# Antibody Fv mutants against the RelE toxin

The target is RelE, the toxin of a RelE/RelB toxin-antitoxin system from Alphaproteobacteria. Its site combines strands bearing basic side chains, neighboring loops and a small helical patch.

Target sequence: MHAVIETNAYLSAAKDAGMSDHERTAVVDMIAANPQIGEIMPGCGGARKLRFAKPGKGKSGGYRVISYFAGDDIPVFLLTVFGKGEKVSLSQGERNALAALTKTLRSTL

Starting Fv: VH: QVQLVQSGAEVKKPGASVKVSCKAFGYTFTFYFIHWVRQAPGQGLEWVGWILPENGGTNYAQKFQGRVTMTRDTSISTAYMELSRLRSDDTAVYYCARQESLTDSLDIWGQGTMVTVSS VL: DIQMTQSPSSVSASVGDRVTIACRASESKNIEVNWYQQRPGKAPQLLIYADDELHSGVPSRFSGSGSGTDFTLTINSLQPEDFATYYCQQSTGYPWTFGGGTKLEIK

Folding the sequences together gives this model.
């Protein structure tokens, strides 16, 4: 199991998206088991996008979790999260902010 | 304003190759996957694969593996799809389409390029 | 590969009718579906993403629903401009696959 860090920005975004404690735990467990899960987001410094469907059958819930895997010796960082339908794209500024964040996280070994 | 503009129709003989271009306008080309989807006359849509312009990485449907090559030129915001060893059942309209960054959907489509393979 | 089975293959309806188009996935785990409209001679256009989310600029008479293997597109109060072919598409796994299409004809 790989170490996972929920950043303050992620926790704030998770609250705003209405993620339960159960859902947050499920996301952490999934990423800890597979730290490179998800698809690389272009222009975001190596951040990845993961679709997380709400456990059980239902239409409510569903999230896009943004994570960063820098290497085997470094925890995976959960950077932010969006609810399904909350946001479809990132601005240039948002991509630049993610890229700067991943660079900072990489440098703090 | 955001659009994908494709090269013109092609007529080819069996065994030849075709290279279709797809030029992006109004957005940052390297920020989005480009997918290729084809449609034979009177038929449905078939996924061919994608390219990530940022690094040139690709993913092809197994059916096209070994015959398709996707490339890009980031200096002119253009993606390309080349299909080799053409046969008559490759006759189709070939679309490029952009994958939206936070969804797994194709939100912008090119106008399509008709490729006709006939003896 | 995830196969998407779409029904009916064609439907004829009147302006103002409610039309429902069905799409079934061959697998049940974490299926996510998009819907596209294709007018004759035109490229497809995105209508619905993530099962039930309306793409920007799409009229509210369109809606998506579904879970597991069963997904639907519903058009409430059909308009003349809705004459088109509709495709579902799964984005859960590669290769991405489309349903066979439903041609909607307005009486």
């Amino acid at each position: 199991m790989h170490a996972v860090i929920e950043t303050n920005a992620y926790l704030s975004a998770a609250k705003d998206a209405g993620m339960s404690d159960h859902e947050r735990t499920a996301v952490v467990d999934m990423i800890a088991a597979n730290p490179q899960i998800g698809e690389i987001m272009p222009g975001c410094g190596g951040a990845r996008k993961l679709r997380f469907a709400k456990p059980g059958k239902g239409k409510s819930g569903g999230y896009r979790v943004i994570s960063y895997f820098a290497g085997d010796d470094i925890p995976v960082f959960l950077l932010t999260v969006f609810g399904k339908g909350e946001k479809v794209s990132l601005s240039q500024g948002e991509r630049n902010a993610l890229a700067a964040l991943t660079k900072t996280l990489r440098s703090t070994l | 304003q955001v659009q994908l503009v494709q090269s013109g129709a092609e007529v080819k003989k069996p065994g030849a190759s075709v290279k279709v271009s797809c030029k992006a306008f109004g957005y940052t080309f390297t920020f989005y996957f480009i997918h290729w989807v084809r449609q034979a006359p009177g038929q449905g849509l078939e996924w061919v694969g994608w390219i990530l312009p940022e690094n040139g990485g690709t993913n092809y449907a197994q059916k096209f593996q070994g015959r398709v090559t996707m490339t890009r030129d980031t200096s002119i915001s253009t993606a390309y799809m080349e299909l080799s060893r053409l046969r008559s059942d490759d006759t189709a309209v070939y679309y490029c389409a952009r994958q939206e960054s936070l969804t797994d959907s194709l939100d912008i489509w090119g106008q399509g390029t008709m490729v006709t393979v006939s003896s | 590969d995830i196969q998407m089975t779409q029904s009916p293959s064609s439907v004829s309806a009147s302006v103002g009718d409610r039309v429902t188009i069905a799409c079934r996935a061959s697998e049940s785990k974490n299926i996510e579906v998009n819907w596209y409209q294709q007018r004759p001679g035109k490229a497809p256009q995105l209508l619905i993403y993530a099962d039930d989310e309306l793409h920007s600029g799409v009229p509210s008479r369109f809606s998506g629903s579904g879970s597991g293997t069963d997904f639907t597109l519903t058009i409430n109060s059909l308009q003349p401009e809705d004459f088109a072919t509709y495709y579902c598409q799964q984005s859960t796994g590669y290769p991405w696959t489309f349903g066979g299409g439903t041609k909607l004809e307005i009486k």

Binder residues are marked HC (heavy chain) or LC (light chain), and unmarked residues belong to the target. Numbering is sequential along each chain and follows no antibody scheme. All structures and binding changes are computational predictions, unconfirmed by measurement.

## HC Leu102 to Gly

The predicted binding change for HC Leu102 to Gly is a large decrease. In the starting design, this CDR-H3 leucine lies against Phe82 and the loop from Lys87 to Leu90, while its backbone hydrogen-bonds to Arg64 and Val88. The mutant cannot be placed reliably on the target, possibly because glycine removes a hydrophobic anchor. Leucine stays.

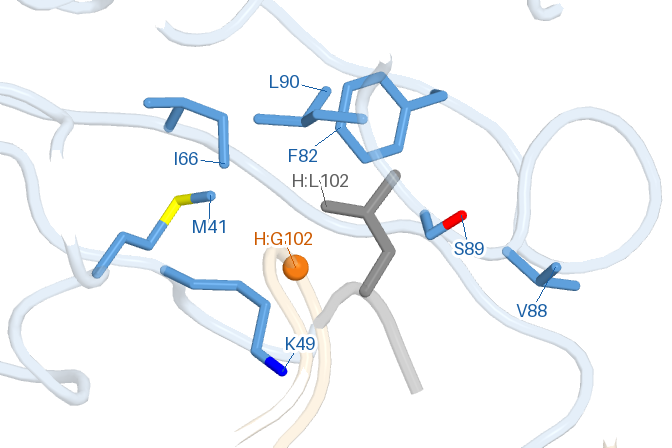
HC Leu102 to Gly, with the old side chain in gray, the new residue in orange and target residues, including Phe82, Val88 and Leu90, in blue. Throughout, dashed lines are the polar contacts of just the one model drawn; the discussion ignores those that don't recur across predictions.

## HC Ser101 to Ile

Versus the best design so far, HC Ser101 to Ile is predicted to bind better. The CDR-H3 serine hydrogen-bonds to Arg95 and the Leu90 backbone. Isoleucine instead rests against Glu39, Met41 and Lys49, keeping the bond from its own backbone to Lys49.

The added nonpolar contact seems to outweigh the loss of both the serine's bonds and the backbone bonds from HC Leu102 to Val88 and HC Thr103 to Lys49. The mutation is carried forward.

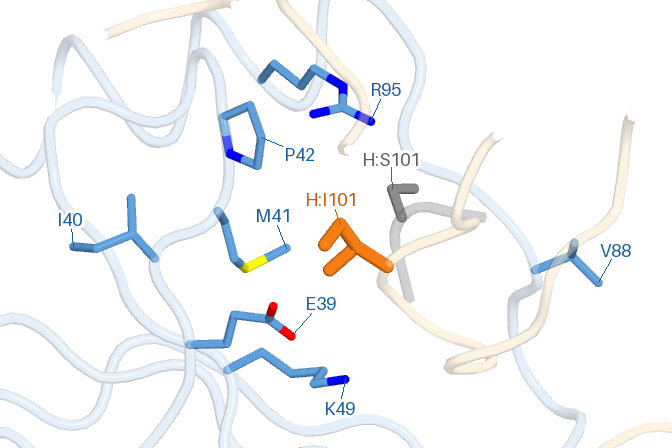
HC Ser101 to Ile, with target Glu39, Met41, Lys49 and Arg95.

## LC Asp52 to Glu

Scoring LC Asp52 to Glu suggests essentially unchanged binding in the model. The CDR-L2 aspartate forms a salt bridge with Lys84, whereas the longer glutamate reaches Ser60 and hydrogen-bonds to its backbone. Neighboring LC Asp51 takes over the salt bridge, which may explain the even result. Aspartate is kept.

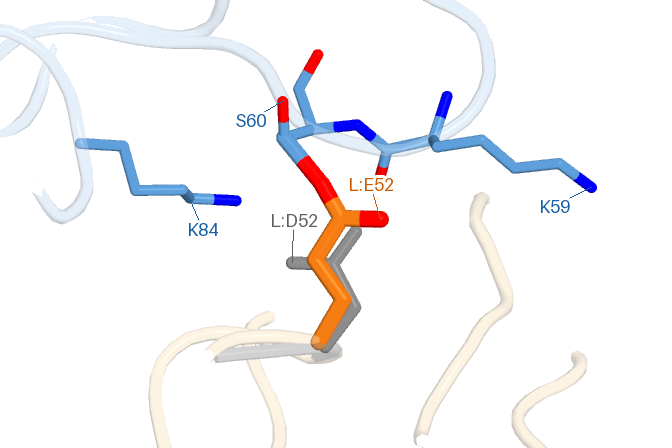
LC Asp52 to Glu, with target Lys59, Ser60 and Lys84.

## HC Gln99 to Tyr

HC Gln99 to Tyr is expected to strengthen the complex. Glutamine at this CDR-H3 position only grazes Glu39, while tyrosine hydrogen-bonds to it. Nearby, HC Asp104 gains a salt bridge with Arg64. These contacts may help, as may the way a rigid ring fills the space. Tyrosine joins the best design so far.

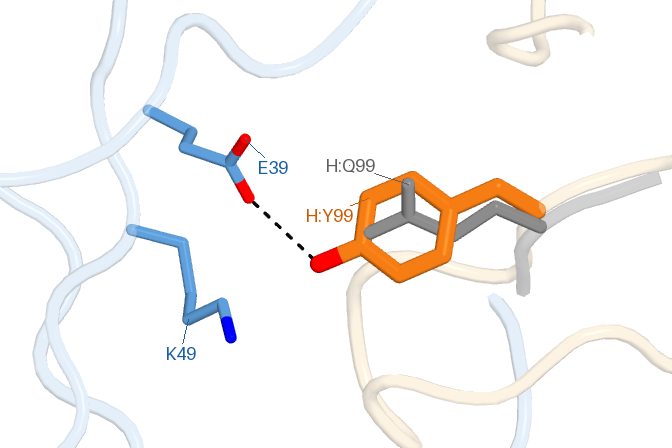
HC Gln99 to Tyr, with target Glu39 and Lys49.

## LC Tyr94 to Asn

Per the model, LC Tyr94 to Asn probably lowers affinity. The CDR-L3 tyrosine lies against Glu39 and hydrogen-bonds to it. Asparagine is also polar but appears too short to reach, and makes no lasting contact with the target. New contacts from LC Asp52 to Lys59 and LC Thr92 to Arg51 evidently do not compensate, and tyrosine stays.

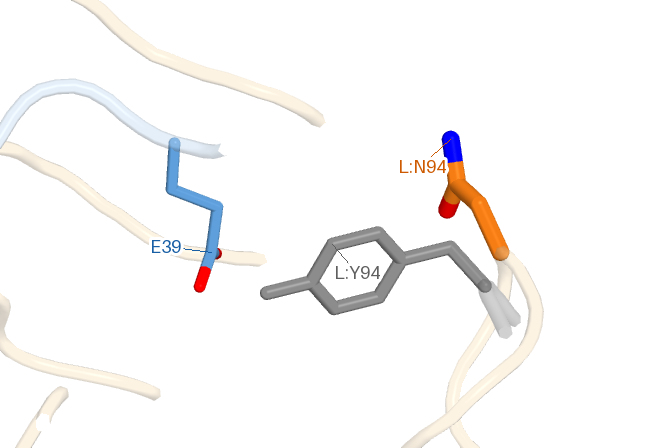
LC Tyr94 to Asn, with target Glu39.

## HC Phe31 to Tyr, HC Leu52 to Val, HC Ile101 to Val and LC Asn30 to Asp

The computed binding change for these four mutations is a decrease. HC Tyr31 preserves the CDR-H1 ring's packing and trades a backbone bond to Arg95 for a hydrogen bond to Gln92. HC Val101 keeps isoleucine's partners. In CDR-H2, the shorter HC Val52 loses Ile40 and Pro42, and in CDR-L1, LC Asp30 gives up a backbone bond to Arg51 and only skims Ala53.

The links from HC Tyr99 to Glu39 and HC Asp104 to Arg64 also disappear. Reduced packing is a plausible cost, but no single mutation can be blamed. None is carried forward.

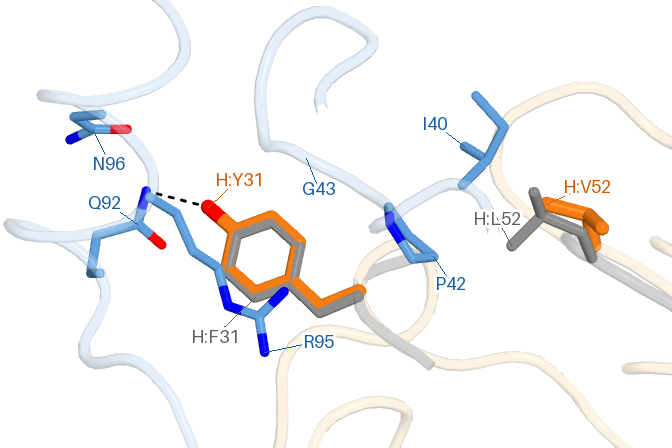
HC Phe31 to Tyr and HC Leu52 to Val, with target Ile40, Pro42, Gln92 and Arg95.

## HC Leu102 to Tyr

Versus the best design so far, HC Leu102 to Tyr is predicted to bind far worse. Leucine fits against Phe82, Val88 and Leu90, but the mutant has no dependable bound arrangement. Together with the glycine result, this suggests that fit matters more than bulk: a long, rigid ring may not sit where the branched leucine does. Leucine is retained.

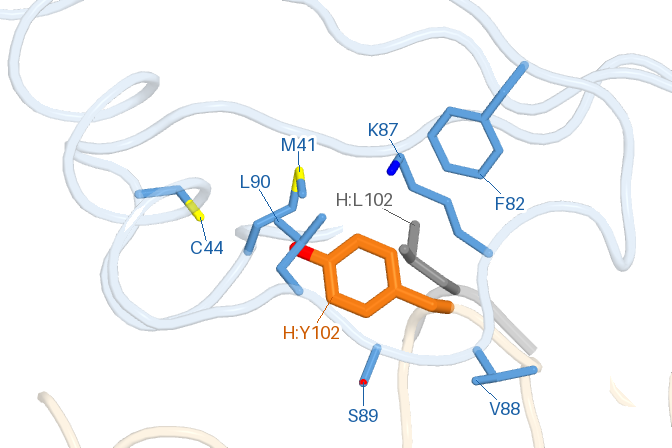
HC Leu102 to Tyr, with target Met41, Phe82, Val88 and Leu90.

## HC Glu54 to Met

Scoring HC Glu54 to Met predicts much poorer binding. The CDR-H2 glutamate leans on Pro42 and hydrogen-bonds to the Gly43 backbone. Methionine is similar in length but lacks the carboxylate, and merely brushes Ile40.

The binder shifts on the target, losing bonds from HC Tyr32 and HC Glu100 to Ser89 and from LC Asn30 to Arg51. Glutamate may therefore help position the whole interface, and it stays.

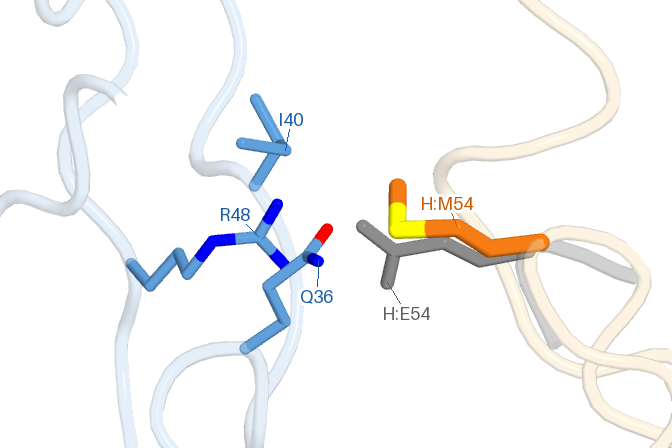
HC Glu54 to Met, with the old binder overlaid on the new pose near target Gln36, Ile40 and Arg48.

## HC Tyr99 to His

HC Tyr99 to His is expected to leave the complex about as strong as before. Histidine loses the hydrogen bond to Glu39, and LC Asn30 loses its bond to Arg51. Meanwhile, HC Phe33 gains contact with Glu39, HC Ile101 reaches Pro42, and HC Asp104 exchanges Arg64 for Arg51 as a salt-bridge partner.

The tyrosine's bond thus seems dispensable when another ring occupies the position and its neighbors adjust. Tyrosine remains in the best design so far.

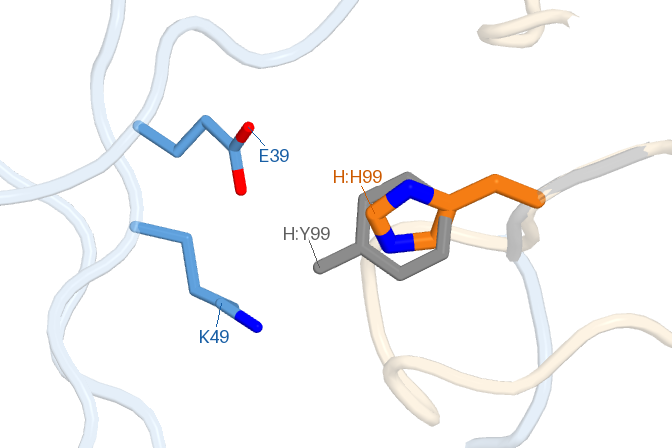
HC Tyr99 to His, with target Glu39 and Lys49.

## HC Leu102 to Asp

Per the model, HC Leu102 to Asp probably lowers affinity sharply. No trustworthy pose emerges, so the new contacts are unknown. Aspartate resembles leucine in shape, but burying its charge beside Phe82, Val88 and Leu90 would likely be costly. The position appears to need nonpolar character as well as suitable size, and leucine is kept.

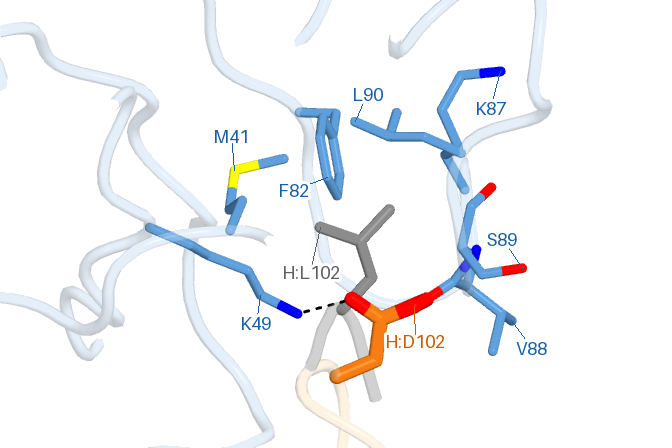
HC Leu102 to Asp, with target Met41, Phe82, Val88 and Leu90.

## HC Phe31 to Tyr, HC Phe33 to Tyr, HC Tyr99 to Arg and LC Asn30 to Glu

The predicted binding change for this combination is an increase. Both CDR-H1 tyrosines preserve ring packing and add hydrogen bonds, HC Tyr31 to Gln92 and HC Tyr33 to the Ile40 backbone, although the former loses its backbone bond to Arg95. HC Arg99 forms a salt bridge with Glu39, at the price of approaching the like-charged Lys49. LC Glu30 still touches Ala53 but drops the backbone bond to Arg51.

Arg51 in turn gains a bond from the LC Ser91 backbone and a salt bridge from HC Asp104, which leaves Arg64. Better polar pairing around Glu39 and Ile40 may explain the gain, but the credit belongs to the set. All four mutations are carried forward.

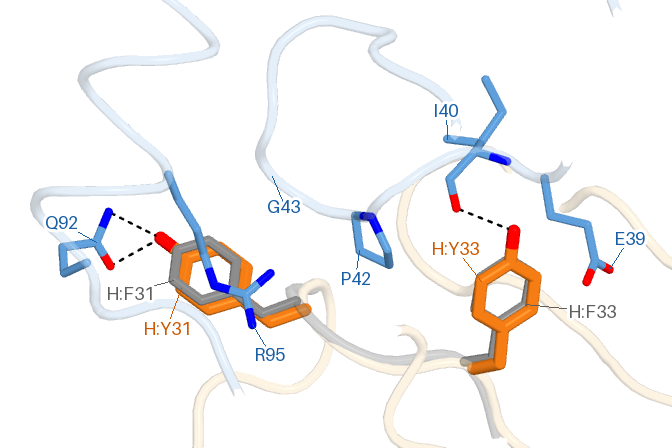
HC Phe31 to Tyr and HC Phe33 to Tyr, with target Ile40, Pro42, Gln92 and Arg95.

## HC Ile101 to Tyr

Versus the best design so far, HC Ile101 to Tyr binds worse in the model. Tyrosine keeps isoleucine's contacts with Met41, Pro42 and Lys49, adds Ile40, and hydrogen-bonds to the Glu39 and Lys49 backbones. These local gains do not explain the result.

Elsewhere, HC Glu100 loses its bond to Ser89 and LC Ala50 its bond to Lys84, so accommodating the ring may disturb the wider fit. Isoleucine stays.

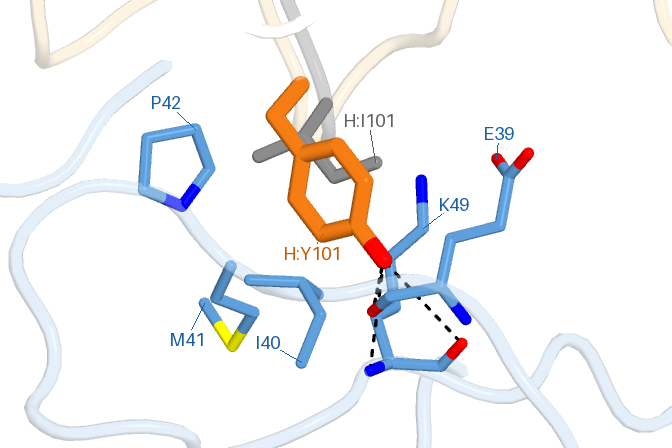
HC Ile101 to Tyr, with target Glu39, Ile40, Met41, Pro42 and Lys49.

## HC Tyr31 to Phe

Scoring HC Tyr31 to Phe suggests little change in predicted binding. Either ring sits against Gly43, Gln92 and Arg95, and removing the hydroxyl costs only the hydrogen bond to Gln92. This reversal implies that the earlier combination owes its gain mainly to one or more of its other mutations. The design keeps tyrosine.

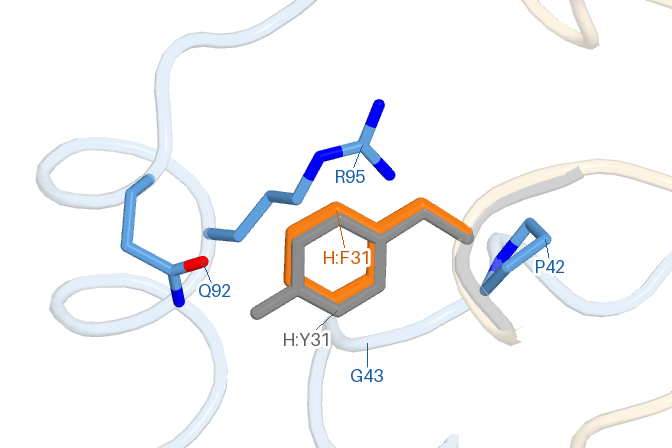
HC Tyr31 to Phe, with target Gly43, Gln92 and Arg95.

## LC Asp52 to Gln

LC Asp52 to Gln is expected to leave the strength of the complex roughly unchanged. Neutral glutamine loses the salt bridge with Lys84 and finds no stable partner, and the bonds from HC Glu100 to Ser89 and LC Ala50 to Lys84 also go. As in the glutamate mutant, LC Asp51 pairs with Lys84, probably covering the loss. The mutation is not adopted.

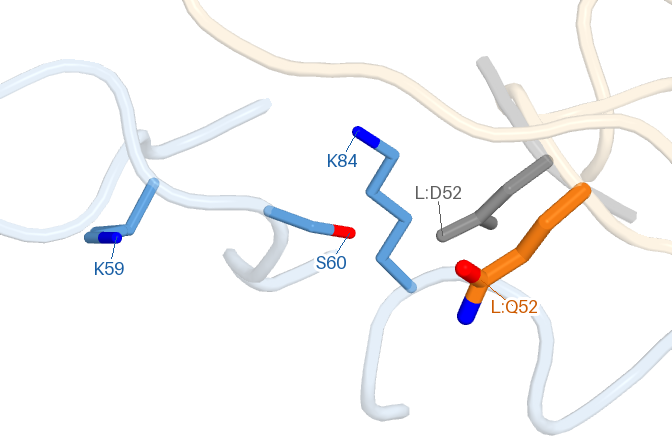
LC Asp52 to Gln, with target Lys59, Ser60 and Lys84.

## HC Tyr31 to Val, HC Glu54 to Ser, HC Ile101 to Arg and LC Glu30 to Phe

Per the model, these mutations together probably lower affinity by a large margin. HC Val31 touches Pro42 in place of Gly43, Gln92 and Arg95, and the short HC Ser54 loses the bond to the Gly43 backbone. HC Arg101 hydrogen-bonds to the Pro42 backbone, but leaves Met41 and brings positive charge close to Arg95. LC Phe30 maintains contact with Ala53.

The loss at HC position 54 echoes the methionine mutant, though charge repulsion and reduced packing could also contribute. The whole set is dropped.

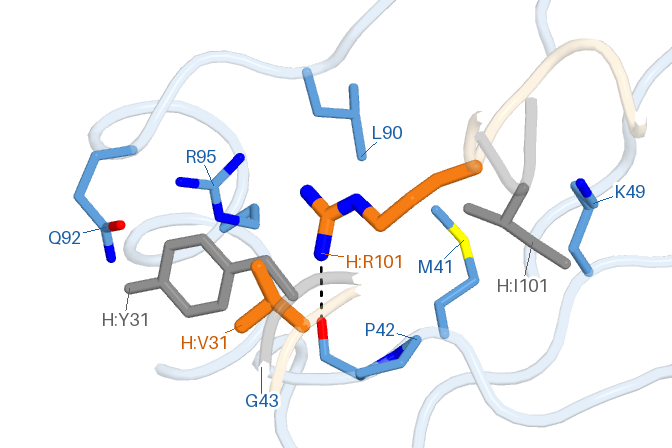
HC Ile101 to Arg and HC Tyr31 to Val, with target Met41, Pro42, Gln92 and Arg95.

## HC Thr30 to Ala, HC Arg99 to Ser, LC Glu53 to Asp and LC Tyr94 to Arg

The computed binding change for this mutant is a decrease. HC Ala30 in CDR-H1, like threonine, hardly reaches Pro42. HC Ser99 loses the salt bridge with Glu39, and the shorter LC Asp53 in CDR-L2 has little contact left with Gly85. LC Arg94 replaces tyrosine's packing and hydrogen bond at Glu39 with a salt bridge.

That new pairing seems insufficient to offset the losses, though the individual effects cannot be separated. None of these mutations is kept.

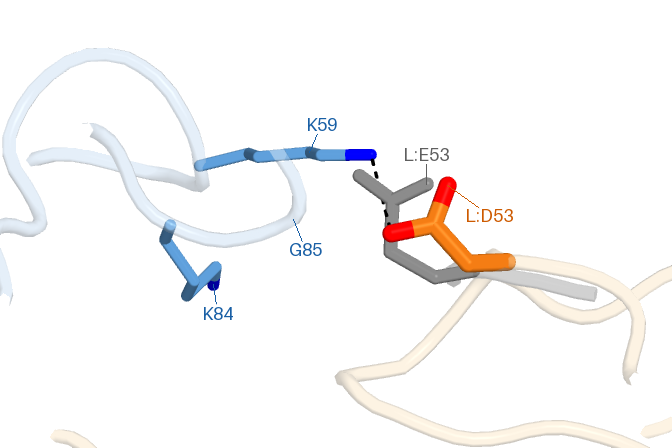
LC Glu53 to Asp, with target Lys59, Lys84 and Gly85.

## The best design overall

The best design carries HC Phe31 to Tyr, HC Phe33 to Tyr, HC Gln99 to Arg, HC Ser101 to Ile and LC Asn30 to Glu. It is predicted to bind far better than the start, and its interface is modelled with confidence.

Final sequence: VH: QVQLVQSGAEVKKPGASVKVSCKAFGYTFTYYYIHWVRQAPGQGLEWVGWILPENGGTNYAQKFQGRVTMTRDTSISTAYMELSRLRSDDTAVYYCARREILTDSLDIWGQGTMVTVSS VL: DIQMTQSPSSVSASVGDRVTIACRASESKEIEVNWYQQRPGKAPQLLIYADDELHSGVPSRFSGSGSGTDFTLTINSLQPEDFATYYCQQSTGYPWTFGGGTKLEIK

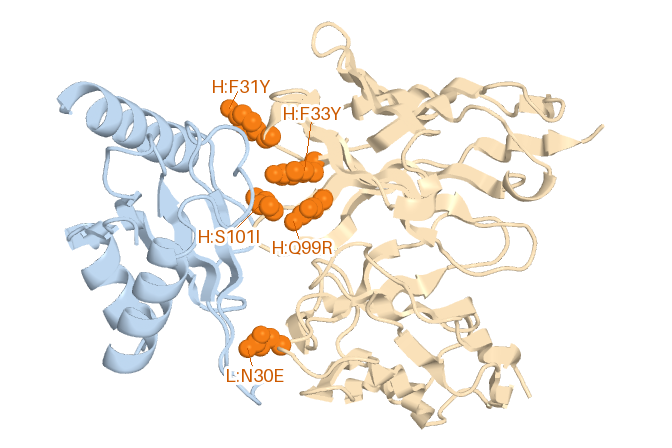
The final complex, with the target in pale blue, the binder in pale orange and side chains that differ from the start as orange spheres.

## What RelE wants from a binder

The predictions favor medium-sized, branched hydrophobic side chains in CDR-H3: HC Leu102 against Phe82, Val88 and Leu90, and HC Ile101 against Met41, Pro42 and Lys49. They also favor polar groups long enough to reach the loop from Glu39 to Gly43, especially HC Glu54 at the Gly43 backbone and LC Tyr94 at Glu39. At HC position 99, tyrosine and histidine fare similarly, while arginine, like HC Tyr33, is supported only as part of a combination.

In the best model, acidic residues meet the target's basic patch, with HC Asp104 and LC Glu32 covering Lys49, Arg51 and Arg64, though neither is tested by mutation. HC position 31 accepts phenylalanine or tyrosine, and LC position 52 tolerates change, apparently because LC Asp51 can pair with Lys84.

The changes the predictions most strongly disfavor are glycine, tyrosine or aspartate in place of HC Leu102, and methionine in place of HC Glu54. They also argue against serine or tyrosine at HC position 101 and a short polar side chain such as asparagine at LC position 94.